# Reading a nanobody interface, substitution by substitution

The target is a glycogen debranching enzyme N-terminal domain-containing protein from Corynebacterium, possibly just one domain of it.

Target sequence: MIWRDNLLIREDDDPPAEGGARLAAVEDGTLRFGATPLRFTSGNPADLRAEGAHGEQFAVRKTSFTVARYAADCNGAAYELNRTGLRPRREIVDAQGNIVALTVARANGDLAVTVPREITLDIVFMTWCLTLIDAPVRRTRY

Starting nanobody (VHH), numbered sequentially rather than by an antibody scheme: QVQLVESGGGLVQAGGSLRLSCAASGSTGIIDIMGWYRQAPGKQRELVAAIAISGVTAYADSVKGRFTLSRDNAKNTVYLQMNSLKPEDTAVYYCNVEADREYWGQGTQVTVSS

Computed backbone of the complex, before any changes:
């Protein structure tokens, strides 16, 4: 699946259909995954924050001087979002050490997302934040 | 453009083993991720296993400890060793790569009889 523009979609046909298999969207500072909204309260790429409808706190924060290491807290669930090489690729690892997603930033600003389990709100939030961190062309649009 | 050639599918008894392979050819450039998805009849396509160029692997919970993914970067080839096969592993298995964009194989049938 892929973050393209403001949409998380499946990249499974040619050409990409407008509004294809839409999994999530970000509009007007709000991320929607199904019926669940997260409203961004910080757009700083070093400290991205959002709040759920019931006060749930979501954050992605830089934990190194470079962009190599980030940490997330998704309503109390902890993750690490670390680069795996020179290109903007990351593994997202939960507190148990499991890979929950792999990401690759493409030169065109798309973020490819590979999920070995079910896609979750936490993964959707973290991978959107990675579009802003790893595809800096997006920062001027979002 | 990238072409994917899959091989190694077939019919096997429960408890048996199969080895899938997928070779990527053409204008590949750097292939960041190689892996396998599967789709059983009436089910959604699911990730089975993926391996990054770094060697980091991710497995579906249903296959951990039974399946092993490896890649040969020199040949742009990924291998899925499937051990202790179960009837629920019956599906079409699709090779998938992330390069300049996403590419899919045509799929290979794996059938596990009880």
């Amino acid at each position: 699946m892929i973050w393209r523009d403001n949409l998380l979609i499946r990249e499974d046909d040619d050409p990409p259909a407008e509004g294809g298999a839409r999994l999530a969207a970000v509009e007007d500072g709000t991320l929607r995954f199904g019926a669940t909204p997260l409203r961004f309260t910080s757009g700083n790429p070093a400290d991205l924050r959002a709040e759920g409808a019931h006060g749930e706190q979501f954050a992605v924060r830089k934990t190194s001087f470079t962009v190599a290491r980030y940490a997330a807290d998704c309503n109390g669930a902890a993750y690490e979002l670390n680069r795996t090489g020179l290109r903007p690729r990351r593994e997202i690892v939960d507190a148990q050490g499991n890979i929950v997603a792999l990401t690759v930033a493409r030169a065109n600003g798309d973020l490819a997302v590979t999920v070995p389990r079910e896609i979750t709100l936490d993964i959707v939030f973290m991978t959107w934040c990675l579009t802003l961190i790893d595809a800096p062309v997006r920062r001027t649009r979002y | 453009q990238v072409q994917l050639v899959e091989s190694g599918g077939g019919l096997v008894q429960a408890g048996g083993s199969l080895r899938l392979s997928c070779a990527a050819s053409g204008s590949t450039g750097i292939i960041d991720i190689m892996g396998w998805y599967r789709q059983a009849p009436g089910k959604q396509r699911e990730l089975v296993a993926a391996i990054a160029i770094s060697g980091v692997t991710a497995y579906a919970d249903s296959v951990k400890g039974r399946f092993t993914l490896s890649r040969d970067n020199a040949k742009n080839t990924v291998y899925l060793q499937m051990n202790s096969l179960k009837p629920e592993d019956t599906a079409v298995y699709y090779c998938n790569v992330e390069a300049d964009r996403e590419y899919w194989g045509q799929g290979t049938q794996v059938t596990v009889s009880s």

The site spans target strands and neighbouring loops. It mixes hydrophobic residues (Ile99, Leu102, Val104, Pro116) with arginines (Arg87, Arg89, Arg106, Arg117), and the nanobody meets it with all three CDRs and part of its framework.

Every structure and every effect on binding here is a computational prediction, not a measurement. Each candidate is compared with the working design, the best so far.

## 1. p.Ser54Gly

Binder Ser54, in CDR2, has no stable contact with the target. The change is predicted to hurt binding, and the candidate cannot be placed reliably. Lost contacts do not explain this; glycine may make the loop too flexible.

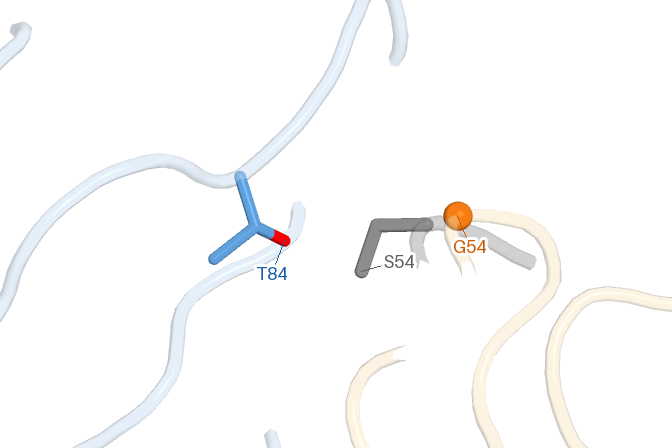
p.Ser54Gly near target Thr84, with the old side chain in gray, the new in orange and target residues in blue. Each close-up shows one of several predicted models, with close polar atoms joined by dashes; some don't hold up in repeat predictions, and the text doesn't count them.

## 2. p.Ile30Arg/p.Ser54Pro/p.Glu102Asp

Alongside binder Ser54, this candidate alters CDR1 Ile30, which grazes target Arg87 and Arg89, and CDR3 Glu102, which lies near the like-charged target Glu11. The predicted binding outlook is negative, with no dependable pose. Arginine might repel the target's arginines and proline might distort CDR2, but their effects cannot be separated.

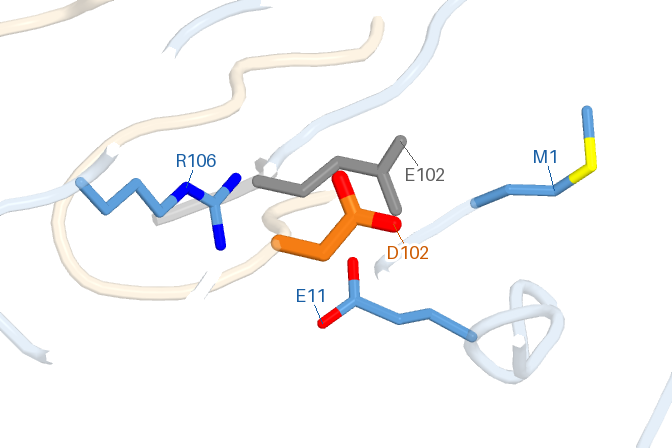
p.Glu102Asp with target Met1, Glu11 and Arg106.

## 3. p.Thr28Asn/p.Ser54Asp/p.Val56Ile

Binder Thr28 (CDR1) and Ser54 make no lasting contacts, while CDR2 Val56 rests against target Glu91 and Ile99. Against the working design, this variant loses on predicted affinity. Its placement is uncertain; a larger residue at 56 may crowd the interface, though it is not tested alone.

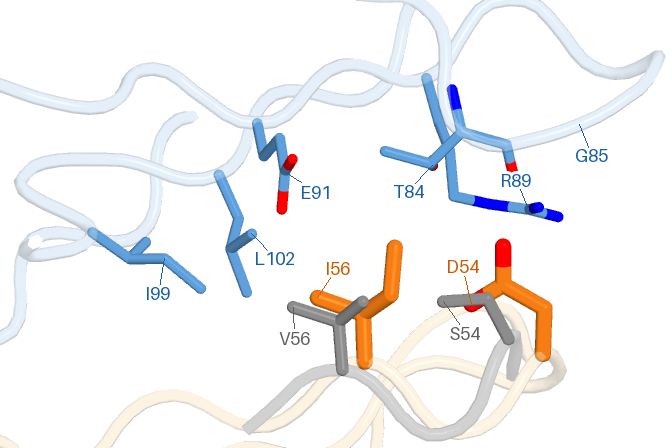
p.Val56Ile and p.Ser54Asp with target Thr84, Gly85, Arg89, Glu91 and Ile99.

## 4. p.Asp32Glu/p.Tyr59Trp/p.Arg101Asp

Binder Asp32, in CDR1, forms salt bridges with target Arg87 and Arg89 and lies against Val104. CDR2 Tyr59 brushes target Pro116, and CDR3 Arg101 brushes target Arg106. Together the changes are expected to weaken binding, and no convincing complex emerges. Glutamate keeps the charge at 32 but may overreach; either other substitution could also be responsible.

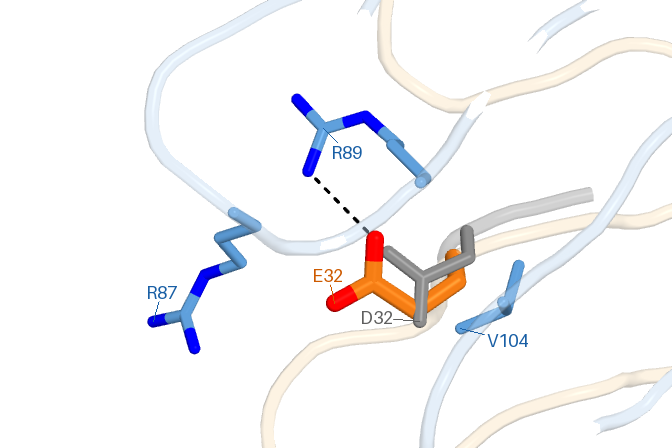
p.Asp32Glu with target Arg87, Arg89 and Val104.

## 5. p.Ile30Phe/p.Glu98Arg/p.Arg101Tyr

Binder Ile30 and Arg101 are peripheral, but CDR3 Glu98 pairs with target Arg106 and touches Val104 and Ala112. The computed outlook for binding is unfavorable, and the pose is unresolved. Replacing a salt bridge with two facing positive charges is a plausible cause.

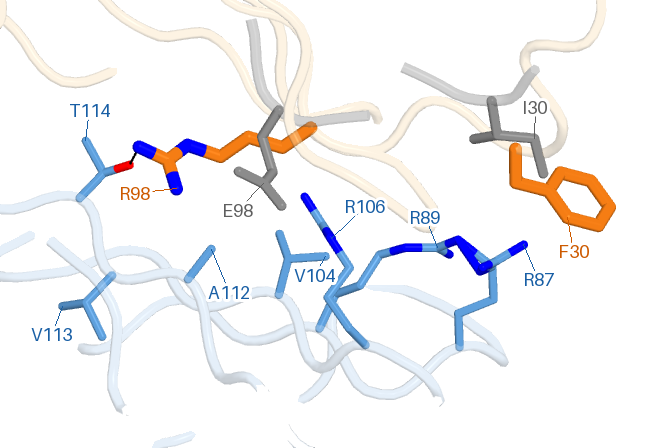
p.Glu98Arg and p.Ile30Phe with target Arg87, Arg89, Val104, Arg106 and Ala112.

## 6. p.Asp32Lys/p.Tyr59Lys/p.Asp100His

Binder Asp32 bridges to target Arg87 and Arg89, whereas Tyr59 only skims target Pro116 and CDR3 Asp100 only skims target Arg106. The variant falls behind the working design in predicted affinity and finds no trustworthy pose. All three substitutions make the binder more positive, which probably suits an arginine-rich site poorly.

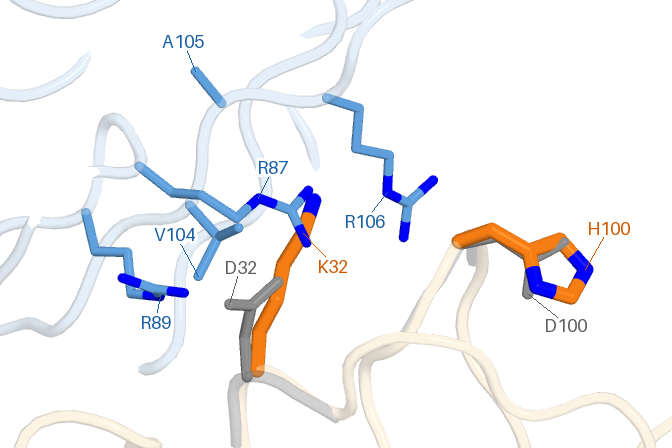
p.Asp32Lys and p.Asp100His, laid onto the earlier design's pose, with target Arg87, Arg89, Val104 and Arg106.

## 7. p.Asp100Ala

Binder Asp100, with its marginal contact to target Arg106, now changes alone. The substitution is predicted to hurt binding and leaves the docking uncertain. So faint a contact hardly explains that; the acid may contribute longer-range attraction or help shape CDR3.

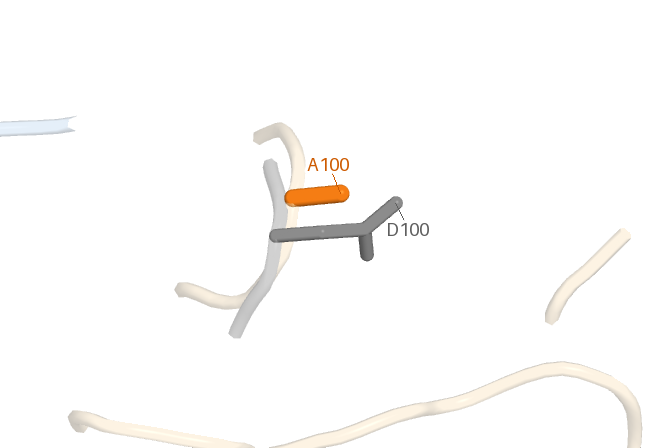
p.Asp100Ala, with no target residue close enough to be drawn.

## 8. p.Ser54Asn/p.Glu102Asp

Binder Ser54 has no regular partner, and Glu102 sits near target Glu11. The binding forecast is negative, without a reliable pose. Aspartate retains the like charge at 102, but the contacts do not explain why these mild changes fare worse.

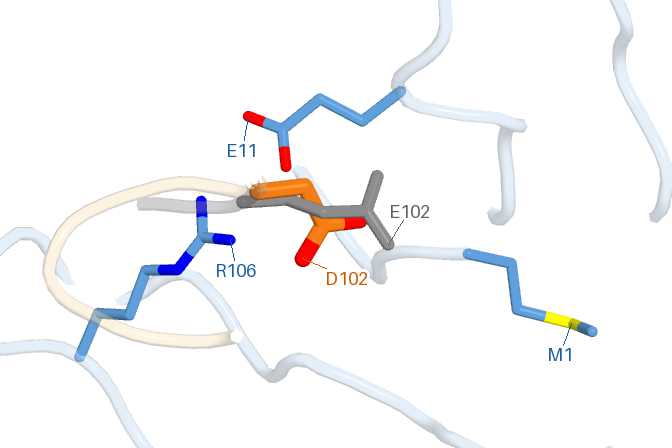
p.Glu102Asp, laid onto the earlier design's pose, with target Met1, Glu11 and Arg106.

## 9. p.Ala52Leu

Binder Ala52, in CDR2, makes no consistent target contact. Against the working design, the variant wins on predicted affinity by a large margin.

Leu52 reaches target Thr84 and Leu102, and binder Ala58 also gains contact with Leu102. Binder Asp32 loses its salt bridge to target Arg87, and binder Ile33 its contact with target Leu102. Leucine probably fills space that alanine leaves empty, burying enough nonpolar surface to outweigh those losses. This candidate becomes the working design.

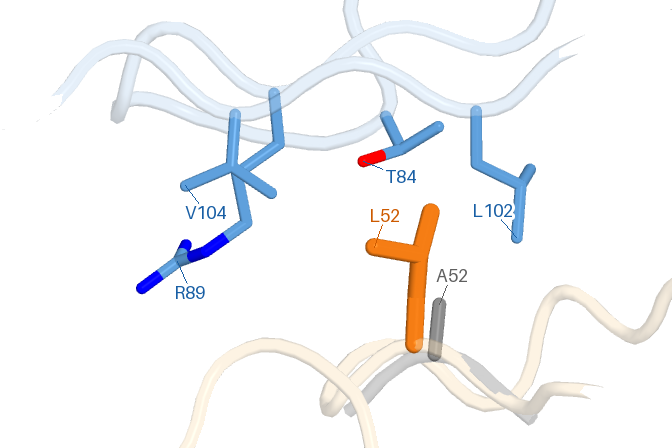
p.Ala52Leu with target Thr84, Arg89, Leu102 and Val104.

## 10. p.Thr28Asn/p.Glu98Gln

Binder Thr28 has no steady partner; Glu98 touches target Val104 and Ala112 and forms a salt bridge with Arg106. The pair of changes is predicted to help binding.

Asn28 still makes no stable contact, while Gln98 hydrogen-bonds to target Arg106 in place of the former contacts. A neutral amide may cost less to shield from water, but the contacts alone do not explain the gain or assign it to either substitution. Both are carried forward.

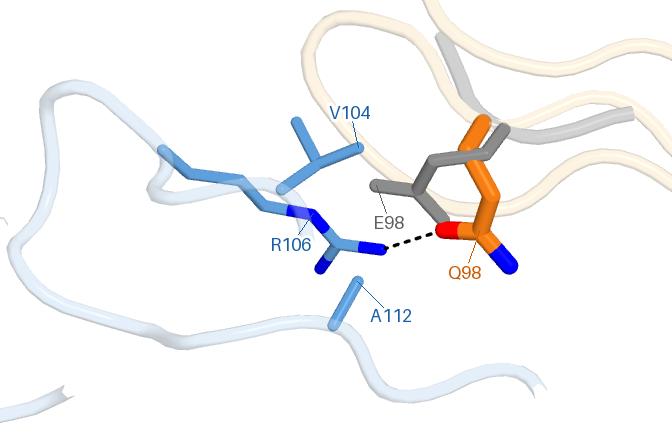
p.Glu98Gln with target Val104, Arg106 and Ala112.

## 11. p.Leu52Val/p.Ser54Asp/p.Glu102Lys

In the working design, binder Leu52 nestles against target Thr84, Arg89 and Leu102. Binder Ser54 grazes target Thr84, and Glu102 remains near target Glu11. The predicted binding outlook is strongly negative, with no credible pose. Valine may be too short to replace leucine's packing, although the other substitutions could contribute.

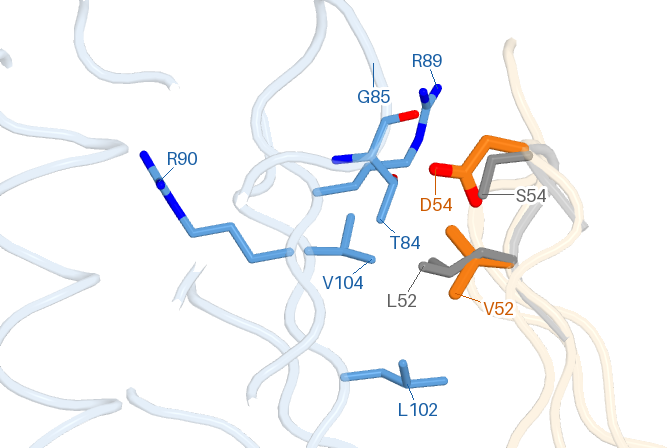
p.Leu52Val and p.Ser54Asp, laid onto the earlier design's pose, with target Thr84, Gly85, Arg89 and Leu102.

## 12. p.Ile53Val/p.Ser54Glu/p.Asp100Glu

Binder Ile53, in CDR2, leans on target Arg89. Binder Ser54 and Asp100 make only glancing contact with target Thr84 and Arg106, respectively. This variant beats the working design on predicted affinity.

Val53 and Glu100 keep their predecessors' contacts. Glu54 hydrogen-bonds to target Thr84, forms a salt bridge with Arg89 and fits against both, as well as Gly85. It is the likeliest contributor, though not isolated, and may have a reach that aspartate lacks. All three substitutions join the working design.

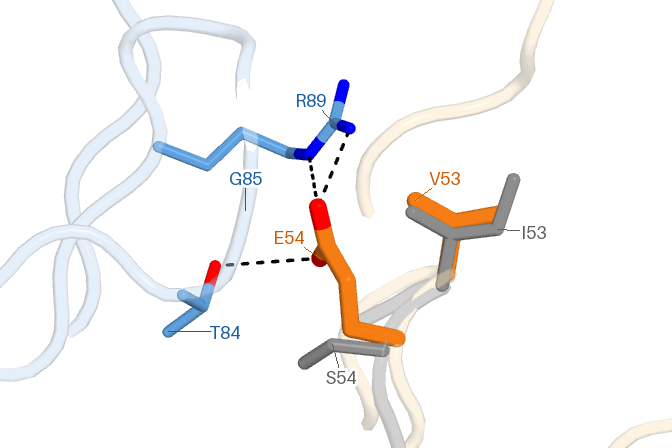
p.Ser54Glu and p.Ile53Val with target Thr84, Gly85 and Arg89.

## 13. p.Val56Leu/p.Arg101Tyr

Binder Val56 now contacts target Thr84 and Glu91, and Arg101 now forms a salt bridge with target Asp13. The changes are predicted to hurt binding severely.

Leu56 keeps target Glu91 but trades Thr84 for Ile99. Tyr101 loses the salt bridge and merely brushes target Arg106, to which binder Ala99 gains a backbone hydrogen bond. That bond apparently cannot offset the lost ion pair, the altered CDR2 packing, or both.

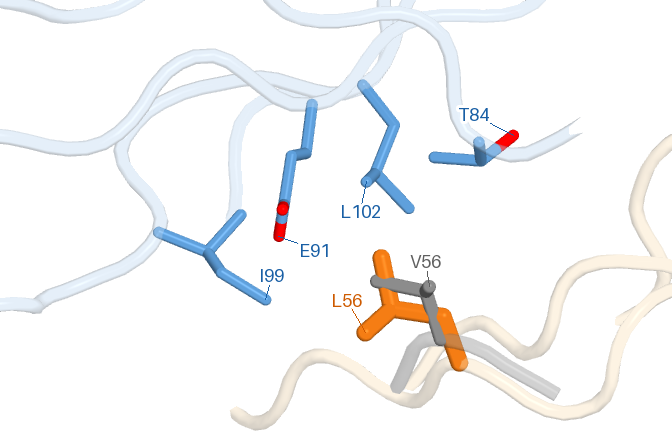
p.Val56Leu with target Thr84, Glu91, Ile99 and Leu102.

## 14. p.Glu54Ser/p.Glu102Arg

Binder Glu54 engages target Thr84, Gly85 and Arg89, while Glu102 neighbours target Glu11. The computed outlook for binding is much poorer, and the complex is not reliably placed. Serine cannot keep the salt bridge. Arginine at 102 might attract target Glu11, but any benefit is hidden, and it may itself be disruptive.

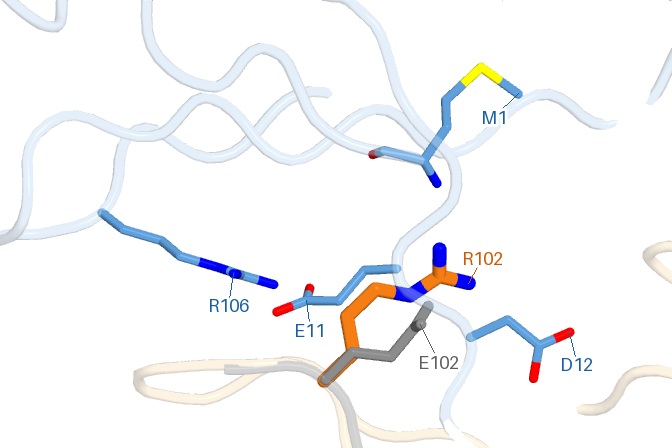
p.Glu102Arg, laid onto the earlier design's pose, with target Met1, Glu11, Asp12 and Arg106.

## 15. p.Leu52Arg

Binder Leu52 sits among target Thr84, Arg89 and Leu102. Against the working design, the variant loses heavily on predicted affinity and has no dependable pose. Arginine probably forces a long, charged side chain into a space suited to hydrocarbon, next to the target's positive Arg89.

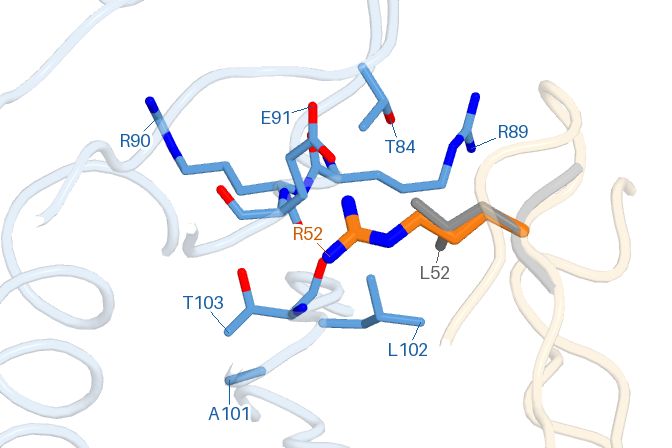
p.Leu52Arg, laid onto the earlier design's pose, with target Thr84, Arg89, Glu91 and Leu102.

## 16. p.Glu54Ser/p.Gln98Glu/p.Glu100Asp

Three binder positions return to their starting residues. Glu54 holds target Thr84, Gly85 and Arg89; Gln98 hydrogen-bonds to target Arg106, which Glu100 grazes. The reversions are expected to weaken binding.

Ser54 retains only a light touch on target Thr84. Glu98 recovers its salt bridge to target Arg106 and its contacts with Val104 and Ala112, and Asp100 stays marginal. The result supports keeping the newer residues as a group, without singling one out.

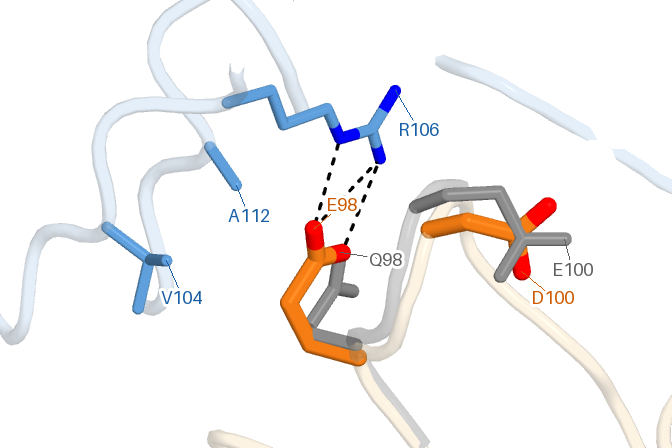
p.Gln98Glu and p.Glu100Asp with target Val104, Arg106 and Ala112.

## 17. p.Ile33Phe

In the working design, binder Ile33 of CDR1 lies against target Leu102 and Val104. The predicted binding outlook is sharply negative, and no secure pose is found. Both side chains are hydrophobic, so shape is the likely problem: a rigid ring may not fit where isoleucine does.

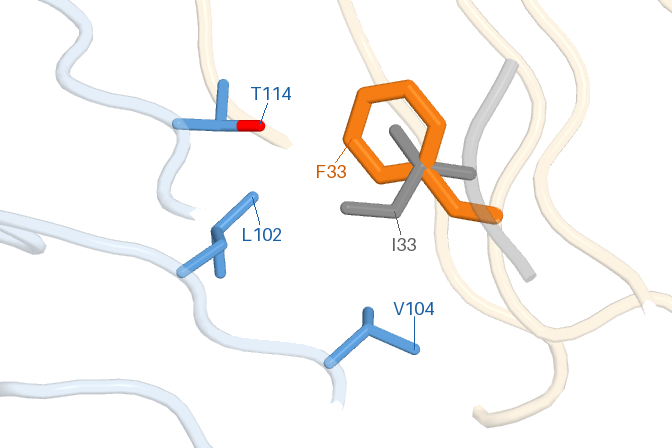
p.Ile33Phe with target Leu102, Val104 and Thr114.

## What this target wants

The best design overall is candidate 12, carrying p.Thr28Asn/p.Ala52Leu/p.Ile53Val/p.Ser54Glu/p.Glu98Gln/p.Asp100Glu. Its modelled interface is confident, and it is predicted to bind far better than the start.

Final sequence: QVQLVESGGGLVQAGGSLRLSCAASGSNGIIDIMGWYRQAPGKQRELVAAILVEGVTAYADSVKGRFTLSRDNAKNTVYLQMNSLKPEDTAVYYCNVQAEREYWGQGTQVTVSS

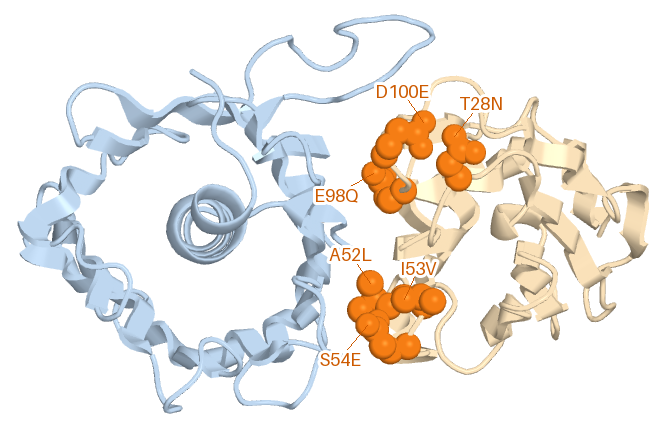
The final complex, with the target pale blue, the binder pale orange and side chains that differ from the start as orange spheres.

The predictions favor well-fitted aliphatic side chains over target Leu102 and Val104. Binder Leu52 is the clearest gain, and Ile33 is preferred to an aromatic ring. Binder Val53 and Val56 extend the packing. Binder Leu47 and Ala58 meet target Pro116, and Asp61 pairs with target Arg117, though these three are never varied.

Around that core, the predictions favor acids at binder positions 32 and 54 facing target Arg89, with glutamate at 54 also reaching Thr84. In CDR3, they favor Gln98 as a hydrogen-bond partner for target Arg106, an acid at 100, and Arg101 opposite target Asp13. Most of these preferences rest on combined substitutions and remain tentative.

The predictions disfavor positive charge facing the target's arginines, extra bulk at binder position 33 and possibly 56, and shorter or charged residues at 52. Even an apparent flaw deserves caution: binder Glu102 stays near target Glu11, yet every candidate replacing it, always alongside other substitutions, is predicted to bind less well.